Researcher: The target is a thioredoxin family protein from Actinomycetes, and the binder is a nanobody. Residues are numbered sequentially along each chain, not by an antibody scheme.
Target sequence: MVQVLVLYFASCPNWPEAGRRVRHALDQVGHPETAVTFVPVETDAEAAALGLRGSPTITVDGEDLFPAVLPPAGLSCRIYPTTSGPAGVPDLPDLIAALRERARR
Starting nanobody sequence: QVQLQESGGGLVQAGGSLRLSCAASGTILSKYFVGWYRQAPGKQREWVAGIDSNGITYYADFVKGRFTISRDNAKNTVFLQMNSLKPEDTAVYYCNRMPTDEEPGRAPWGKGTQVTVSS

Co-folded model of the target and the binder:
Amino acid sequence: MVQVLVLYFASCPNWPEAGRRVRHALDQVGHPETAVTFVPVETDAEAAALGLRGSPTITVDGEDLFPAVLPPAGLSCRIYPTTSGPAGVPDLPDLIAALRERARR
Amino acid sequence: QVQLQESGGGLVQAGGSLRLSCAASGTILSKYFVGWYRQAPGKQREWVAGIDSNGITYYADFVKGRFTISRDNAKNTVFLQMNSLKPEDTAVYYCNRMPTDEEPGRAPWGKGTQVTVSS
């Protein structure tokens, strides 16, 4: 039903942890059969086309799960605000909440 | 064993059209994000287009509406329809499917299919 992508730039180290947290969040919200697809993005043209807004970007059905989080310039690492301060991946509670909000649509 | 075979390339005049095919064995392409890539001599391989498991399509900016990616699930085949071809599109074209958390690792690259666009 849902398609989940983790778009990433290999030089930014947070995409494996993002994948693990997304897997955990999907299991928690009742989507254990939904695969987490990892898509490397290597050029600015790819980033624009796929909607990479800093690495990692998590999309659900082609839409950024965190559209309010501002992208960095170019192919660089994304910073997510969290209650514990800026981080390279969203916190698990924020992922769960975002996935549940997406499901209401 | 996963194998991908590209076909449909050839020599065509500028403004012409070609339809590329990516046939797979050992995997079901409709379950994956499948991308088309190209590599011209002396250049790095670059991404052209993608189609995800839900059929959402993605295109590099240089495509500008000239190419269309599609899928025929019954044939386990992904296509790239290329219209309004330009000499700059001359390259070897490849497909690949992306890994998932459940099935890590990329498919091996195929041999590709040569597209040559004459002026």
How does this starting design sit on the target?

Modeller: Everything here is computed, not measured: a structure prediction model supplies the poses, and its confidence in the interface is the basis for judging each edit. In the starting pose, CDR3 runs beside the target strand from Val36 to Pro40. The binder's Pro99 and Asp101 make backbone-to-backbone hydrogen bonds with the target's Phe38 and Val36, and the Asp101 side chain forms a salt bridge with the target's Arg23. Phe33 in CDR1, Tyr58 in CDR2 and the framework residue Trp47 all rest against the target's Leu50. At the other end of CDR2, Ser53 and Asn54 hydrogen-bond around the target's Met1, Gln3 and Asp61.

Researcher: Start with E102K in CDR3. What does Glu102 do in the template?

Modeller: Very little; it grazes the target's Pro32, Glu33 and Ala35. The predicted effect of the edit is positive, so Lys102 enters the template. Its side chain hydrogen-bonds to the backbone of Pro32 and lies against Glu33 and Ala35. A likely reason is charge: lysine complements Glu33, where glutamate would repel it. The target's Arg23 is also near, a like charge that may take back some of the gain.

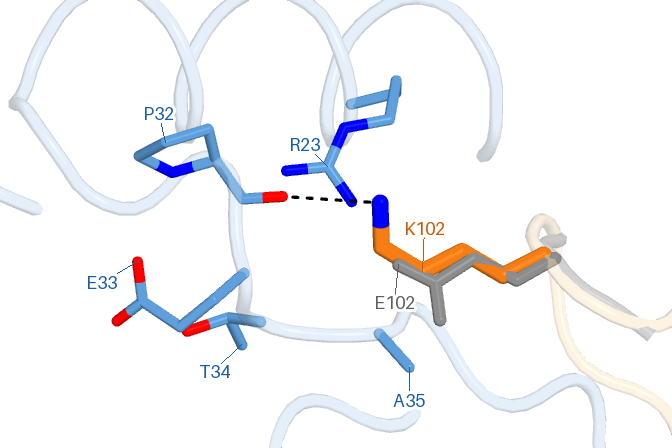
E102K, with the old side chain in gray, the new one in orange and the target's Arg23, Pro32, Glu33, Thr34 and Ala35 in blue. These views use one predicted model apiece and draw its polar contacts as dashes; the description keeps to bonds found in a majority of the models.

Researcher: Next is M98L, also in CDR3, where Met98 sits against the target's Pro40. Does leucine suit that spot?

Modeller: This candidate outperforms the template in silico and replaces it. Leu98 touches Val39 as well as Pro40, although the binder's Phe33 gives up its own contact with Val39. Leucine's compact, apolar side chain probably matches this greasy patch well.

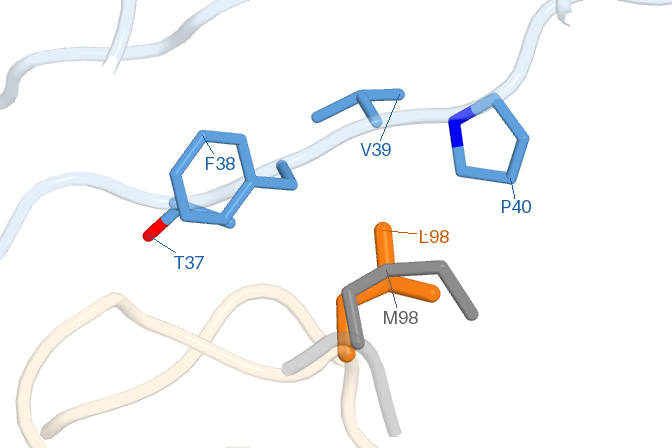
M98L beside the target's Thr37, Phe38, Val39 and Pro40.

Researcher: Now CDR2, with D52Y. Asp52 lies against the target's Gln3, and tyrosine is far larger.

Modeller: The candidate is predicted to bind much more weakly, so the template keeps Asp52. Tyr52 still meets Gln3 and even gains a hydrogen bond to Thr37. But Ser53 loses both its hydrogen bonds to Gln3, and Asn54 loses the one to the backbone of Met1. The size of tyrosine probably disturbs its neighbours more than its new bond repays.

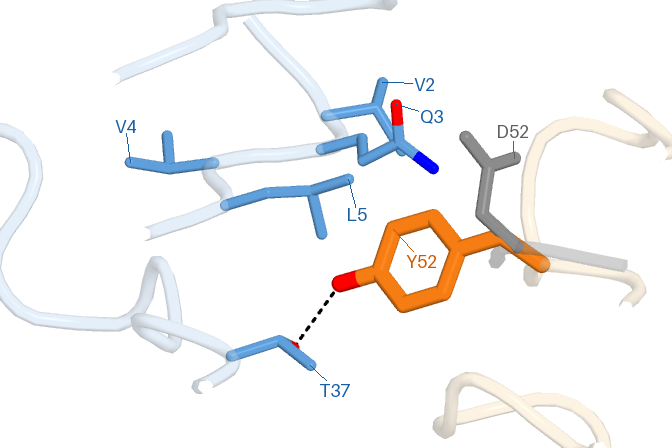
D52Y with the target's Val2, Gln3, Val4, Leu5 and Thr37.

Researcher: What about F33Y in CDR1? Phe33 currently rests on the target's Leu5 and Leu50, and the edit adds only a hydroxyl.

Modeller: The predicted effect is strongly negative, and the template stays as it is. The model no longer settles on a trustworthy placement, so there are no new contacts to interpret. One possible cause is the polar hydroxyl arriving among apolar side chains.

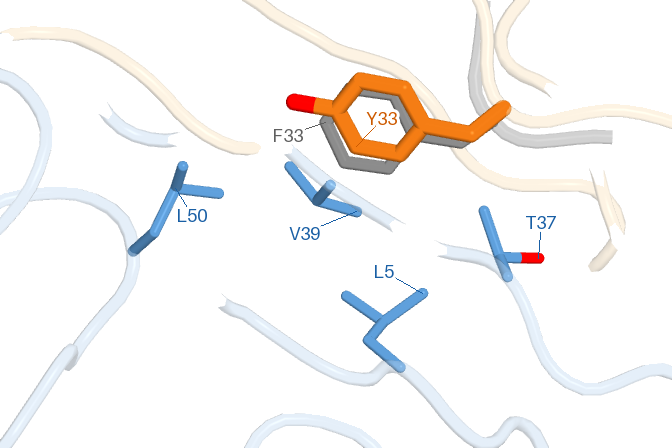
F33Y with the target's Leu5, Thr37, Val39 and Leu50.

Researcher: D101S goes to the heart of CDR3. Asp101 has the salt bridge with the target's Arg23, a side-chain hydrogen bond to the backbone of Val36, a backbone pairing with Val36, and contact with Val36 and Phe38.

Modeller: With serine there, the candidate underperforms the template by a wide margin in silico and is dropped. Again the pose cannot be trusted, so its contacts say nothing. Serine has no charge to offer Arg23, which is the most obvious loss.

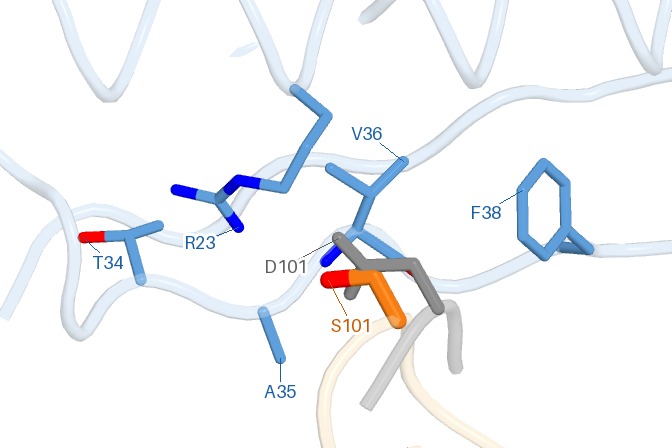
D101S, laid onto the earlier design's pose, with the target's Arg23, Thr34, Ala35, Val36 and Phe38.

Researcher: Pro99, two positions earlier, pairs with the target's Phe38 through its backbone. What does P99D do?

Modeller: It is predicted to bind more weakly, and proline remains in the template. The backbone hydrogen bond to Phe38 survives, while Asn54, away in CDR2, loses its contact with Gln3. Those contacts explain the result only partly; a charged side chain next to aromatic Phe38 may be unwelcome.

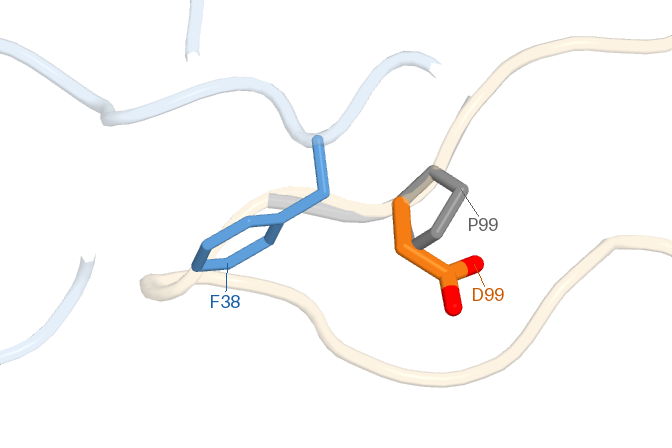
P99D beside the target's Phe38.

Researcher: Then Y58N, in CDR2. Tyr58 leans on the target's Leu50, and asparagine is smaller and more polar.

Modeller: The predicted effect is negative, and large; the edit is not kept. Asn58 finds no lasting contact with the target, and Ser53 loses its backbone hydrogen bond to Gln3. Asparagine is probably too small and too polar to replace an aromatic ring against a leucine.

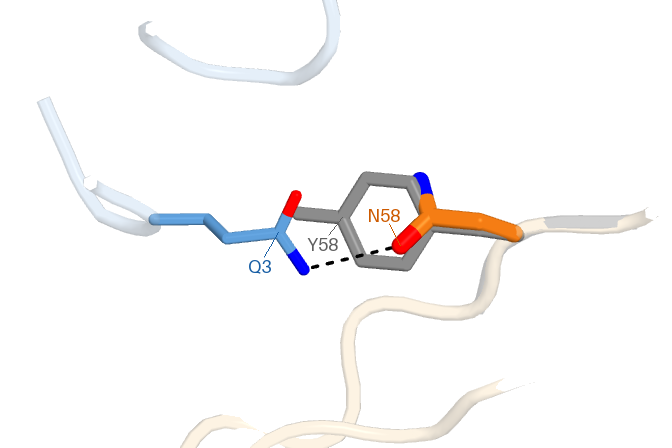
Y58N, with the old binder laid onto the new pose and the target's Gln3 shown.

Researcher: Back to position 99 with P99H, starting again from proline and its backbone bond to Phe38. Histidine at least brings a ring.

Modeller: The candidate underperforms in silico, and the template is unchanged. His99 keeps the backbone bond and adds side-chain contact with Phe38, so the contacts alone would not foretell a loss. As with aspartate, a polar side chain has replaced an apolar one here, which may be part of the cost.

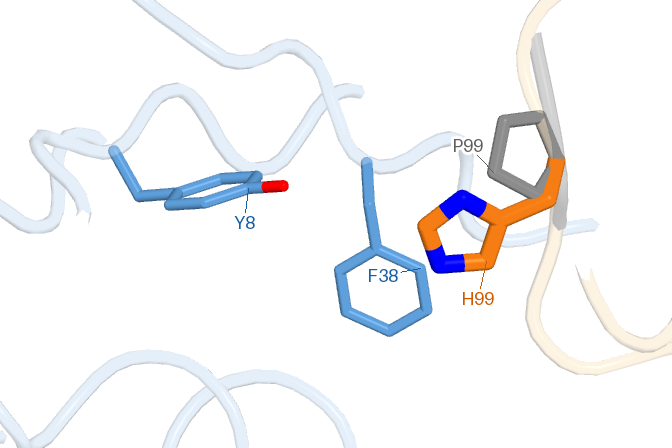
P99H with the target's Tyr8 and Phe38.

Researcher: S53D next. Ser53 holds the target's Gln3 twice, once through its backbone and once through its side chain.

Modeller: This one is predicted to bind far more weakly, so serine stays. Asp53 only grazes Gln3, both hydrogen bonds are gone, and neighbouring Asn54 loses its bond to the target's Asp61. The larger, charged side chain seems a poor substitute for serine's small hydroxyl.

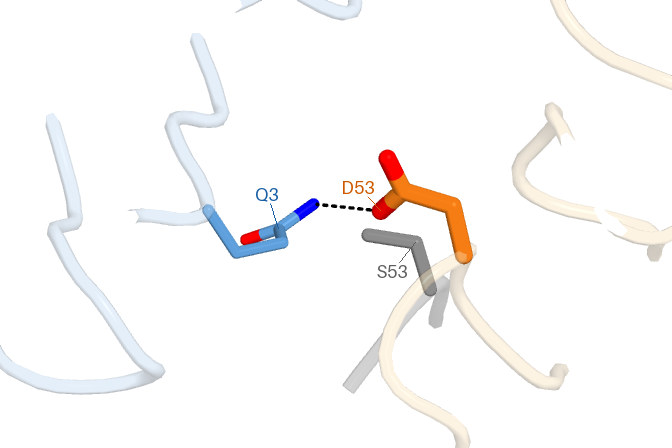
S53D beside the target's Gln3.

Researcher: And T100L, in CDR3? Thr100 nestles against the target's Ala35, Val36 and Thr37.

Modeller: The edit has a strongly negative predicted effect and goes no further. No reliable pose comes back, so the contacts cannot show why. Leucine's greater bulk in a close-packed stretch is one plausible explanation.

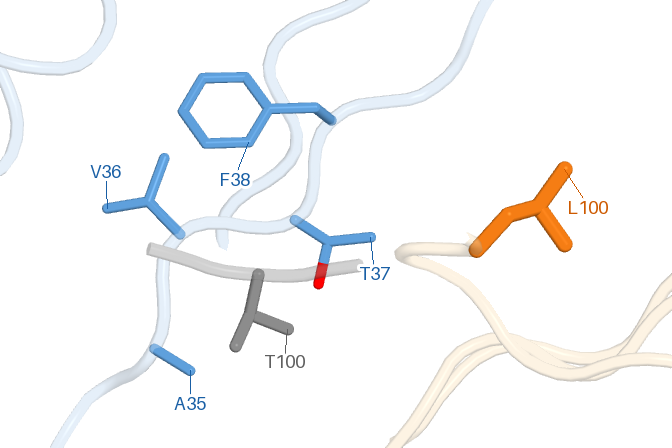
T100L, laid onto the earlier design's pose, with the target's Ala35, Val36, Thr37 and Phe38.

Researcher: Position 52 again, this time as D52T. The template still has Asp52 against Gln3.

Modeller: Here the predicted effect is positive, and Thr52 joins Lys102 and Leu98 in the template. The contact with Gln3 persists, while Phe33 loses its touch on Leu50, so the contact list does not account for the gain. Perhaps it helps to shed a charge that had no partner while keeping the side chain small.

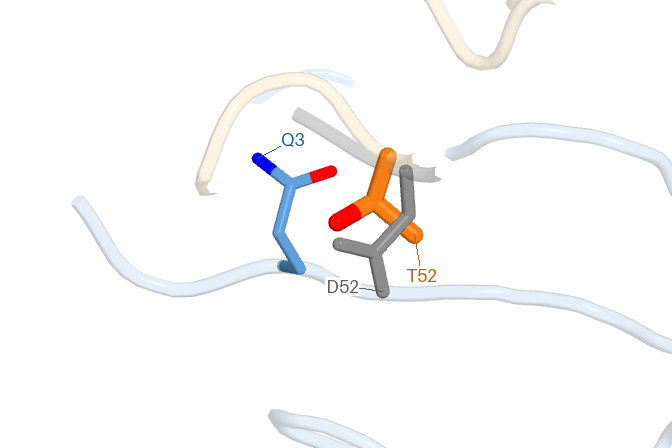
D52T beside the target's Gln3.

Researcher: D101L tests the salt-bridge position with a greasy side chain. Asp101 still has its bridge to Arg23 and its bonds to Val36.

Modeller: The candidate falls far below the template in silico and is set aside. Leu101 keeps the backbone pairing with Val36 and lies against the target's Gly19, Arg23 and Phe38. Yet the salt bridge and the side-chain hydrogen bond vanish, Leu98 and Thr100 both lose Thr37, and Lys102 loses Glu33. Added apolar contact apparently does not make up for the missing charge.

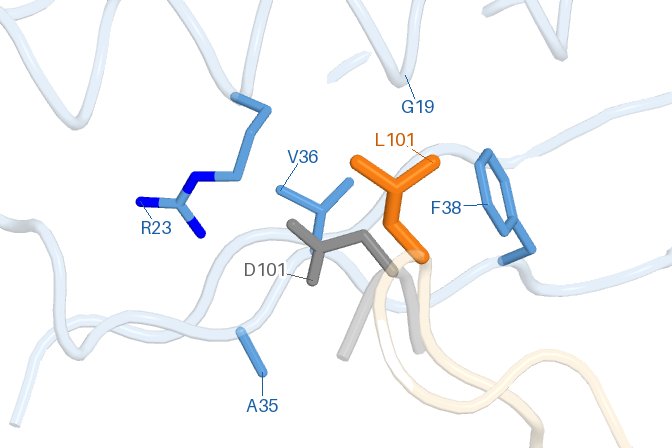
D101L with the target's Gly19, Arg23, Ala35, Val36 and Phe38.

Researcher: D101G removes that same side chain altogether. Does the backbone pairing with Val36 carry the position by itself?

Modeller: Apparently not: glycine is predicted to bind much more weakly, and the template retains Asp101. The backbone pairing is all that position 101 keeps. Thr100 also loses Val36 and Thr37, and Lys102 loses Glu33. The absent negative charge is again the simplest explanation.

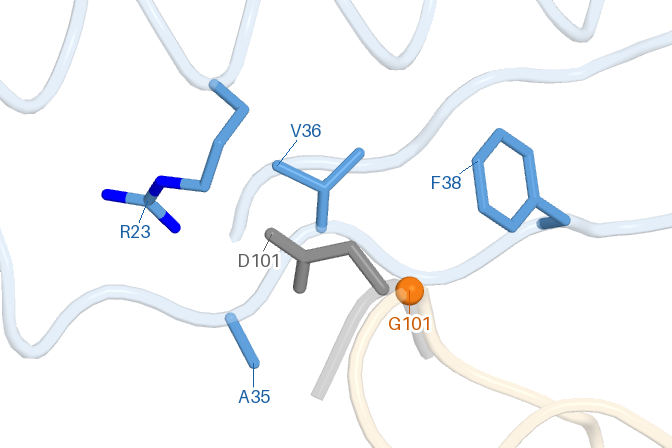
D101G with the target's Arg23, Ala35, Val36 and Phe38.

Researcher: R106Q is at the far end of CDR3, where Arg106 only brushes the target's Pro40.

Modeller: The predicted effect is neutral, and the template keeps arginine. Gln106 has no steady contact with the target. Since the arginine was hardly engaged, there was probably little to lose.

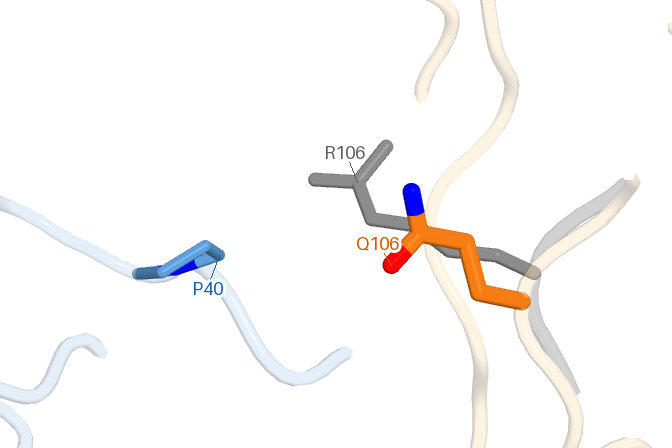
R106Q near the target's Pro40.

Researcher: L98P returns to position 98, where Leu98 now touches the target's Thr37, Val39 and Pro40.

Modeller: Proline is predicted to bind far more weakly, so Leu98 stays. Pro98 reaches only Thr37, and neighbouring Thr100 loses Val36. Proline is apolar too, but its smaller side chain probably cannot cover the same patch.

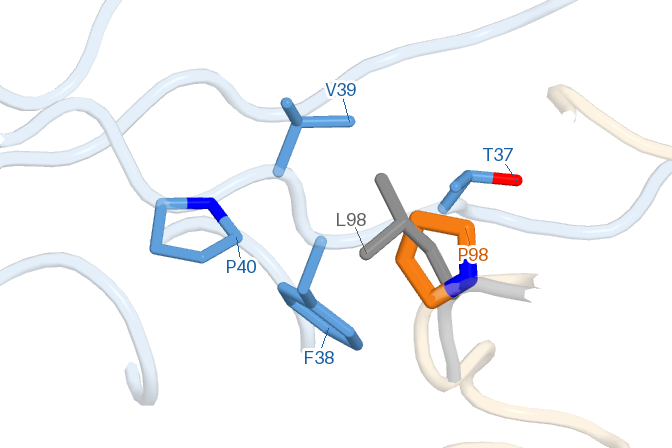
L98P with the target's Thr37, Phe38, Val39 and Pro40.

Researcher: F33W puts a larger aromatic in CDR1. Phe33 now lies against the target's Leu5 and Val39.

Modeller: The candidate performs on a par with the template, which is left alone. Trp33 keeps both contacts and adds Leu50, and Asp101 gains contact with Phe38. Why the extra contact brings no predicted benefit is not evident from the pose.

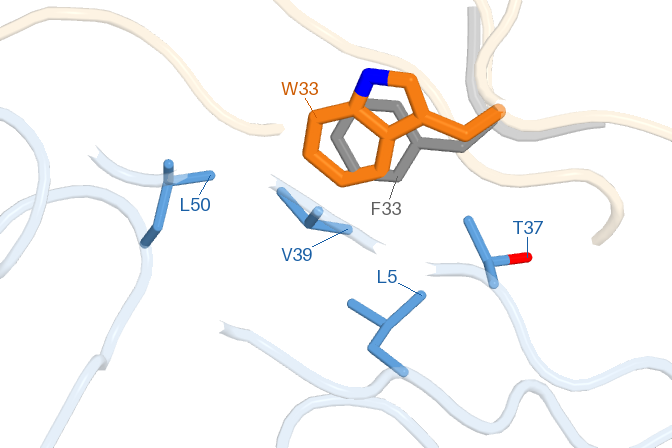
F33W with the target's Leu5, Thr37, Val39 and Leu50.

Researcher: And F33V, which shrinks the same residue, with Leu5 and Val39 again at stake?

Modeller: No real change is predicted here either, and the template keeps phenylalanine. Val33 trades those two contacts for one with Thr37. Valine is smaller but still apolar, which may be why the site tolerates it.

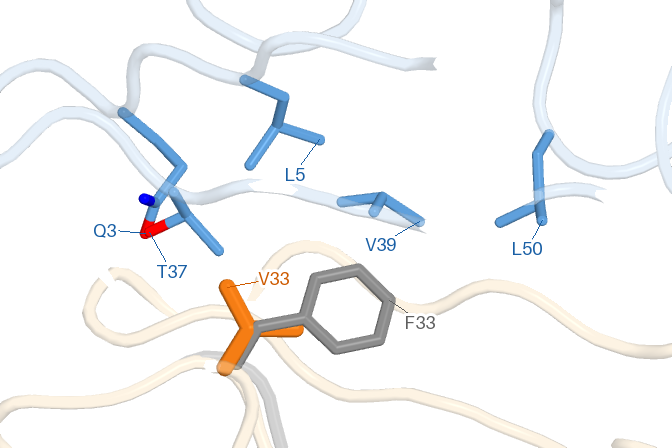
F33V with the target's Gln3, Leu5, Thr37, Val39 and Leu50.

Researcher: Which sequence stands as the overall best?

Modeller: The template carrying E102K, M98L and D52T. It far outperforms the starting design in silico, with a confidently predicted interface, though whether it binds in reality is unknown.
Final nanobody sequence: QVQLQESGGGLVQAGGSLRLSCAASGTILSKYFVGWYRQAPGKQREWVAGITSNGITYYADFVKGRFTISRDNAKNTVFLQMNSLKPEDTAVYYCNRLPTDKEPGRAPWGKGTQVTVSS

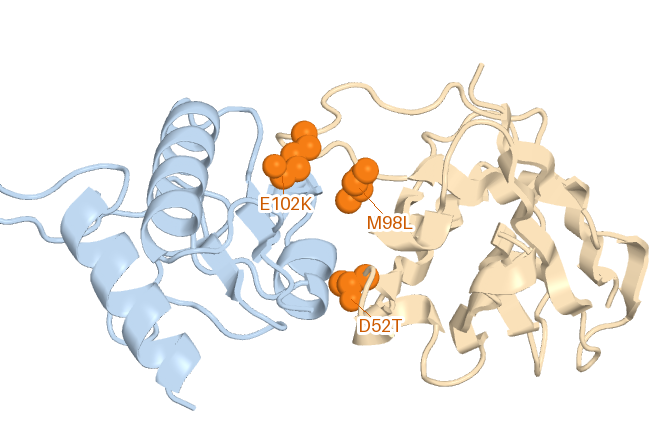
The whole final complex, with the target in pale blue, the binder in pale orange and the side chains that differ from the start as orange spheres.

Researcher: So what does this target want from a binder?

Modeller: The predictions favor a CDR3 that stays paired with the strand from Val36 to Phe38 and has an acidic residue at 101 facing Arg23; serine, leucine and glycine there all fare far worse. Beside it, a lysine at 102 suits Glu33 better than a glutamate does. Position 98 calls for an apolar side chain that covers Val39 and Pro40, with leucine preferred over methionine and well ahead of proline. Proline is the best of three choices at 99, and threonine beats leucine at 100.

In CDR2, the predictions favor a small, uncharged residue at 52, serine at 53 to hold Gln3, and an aromatic at 58 against Leu50. Bulk at 52, a negative charge at 53 and a short polar side chain at 58 are best avoided. Position 33 accepts apolar side chains of quite different sizes, but not tyrosine. Position 106 matters little, at least for the one swap tried. Most of these lessons rest on one or two substitutions, so they are guides, not rules.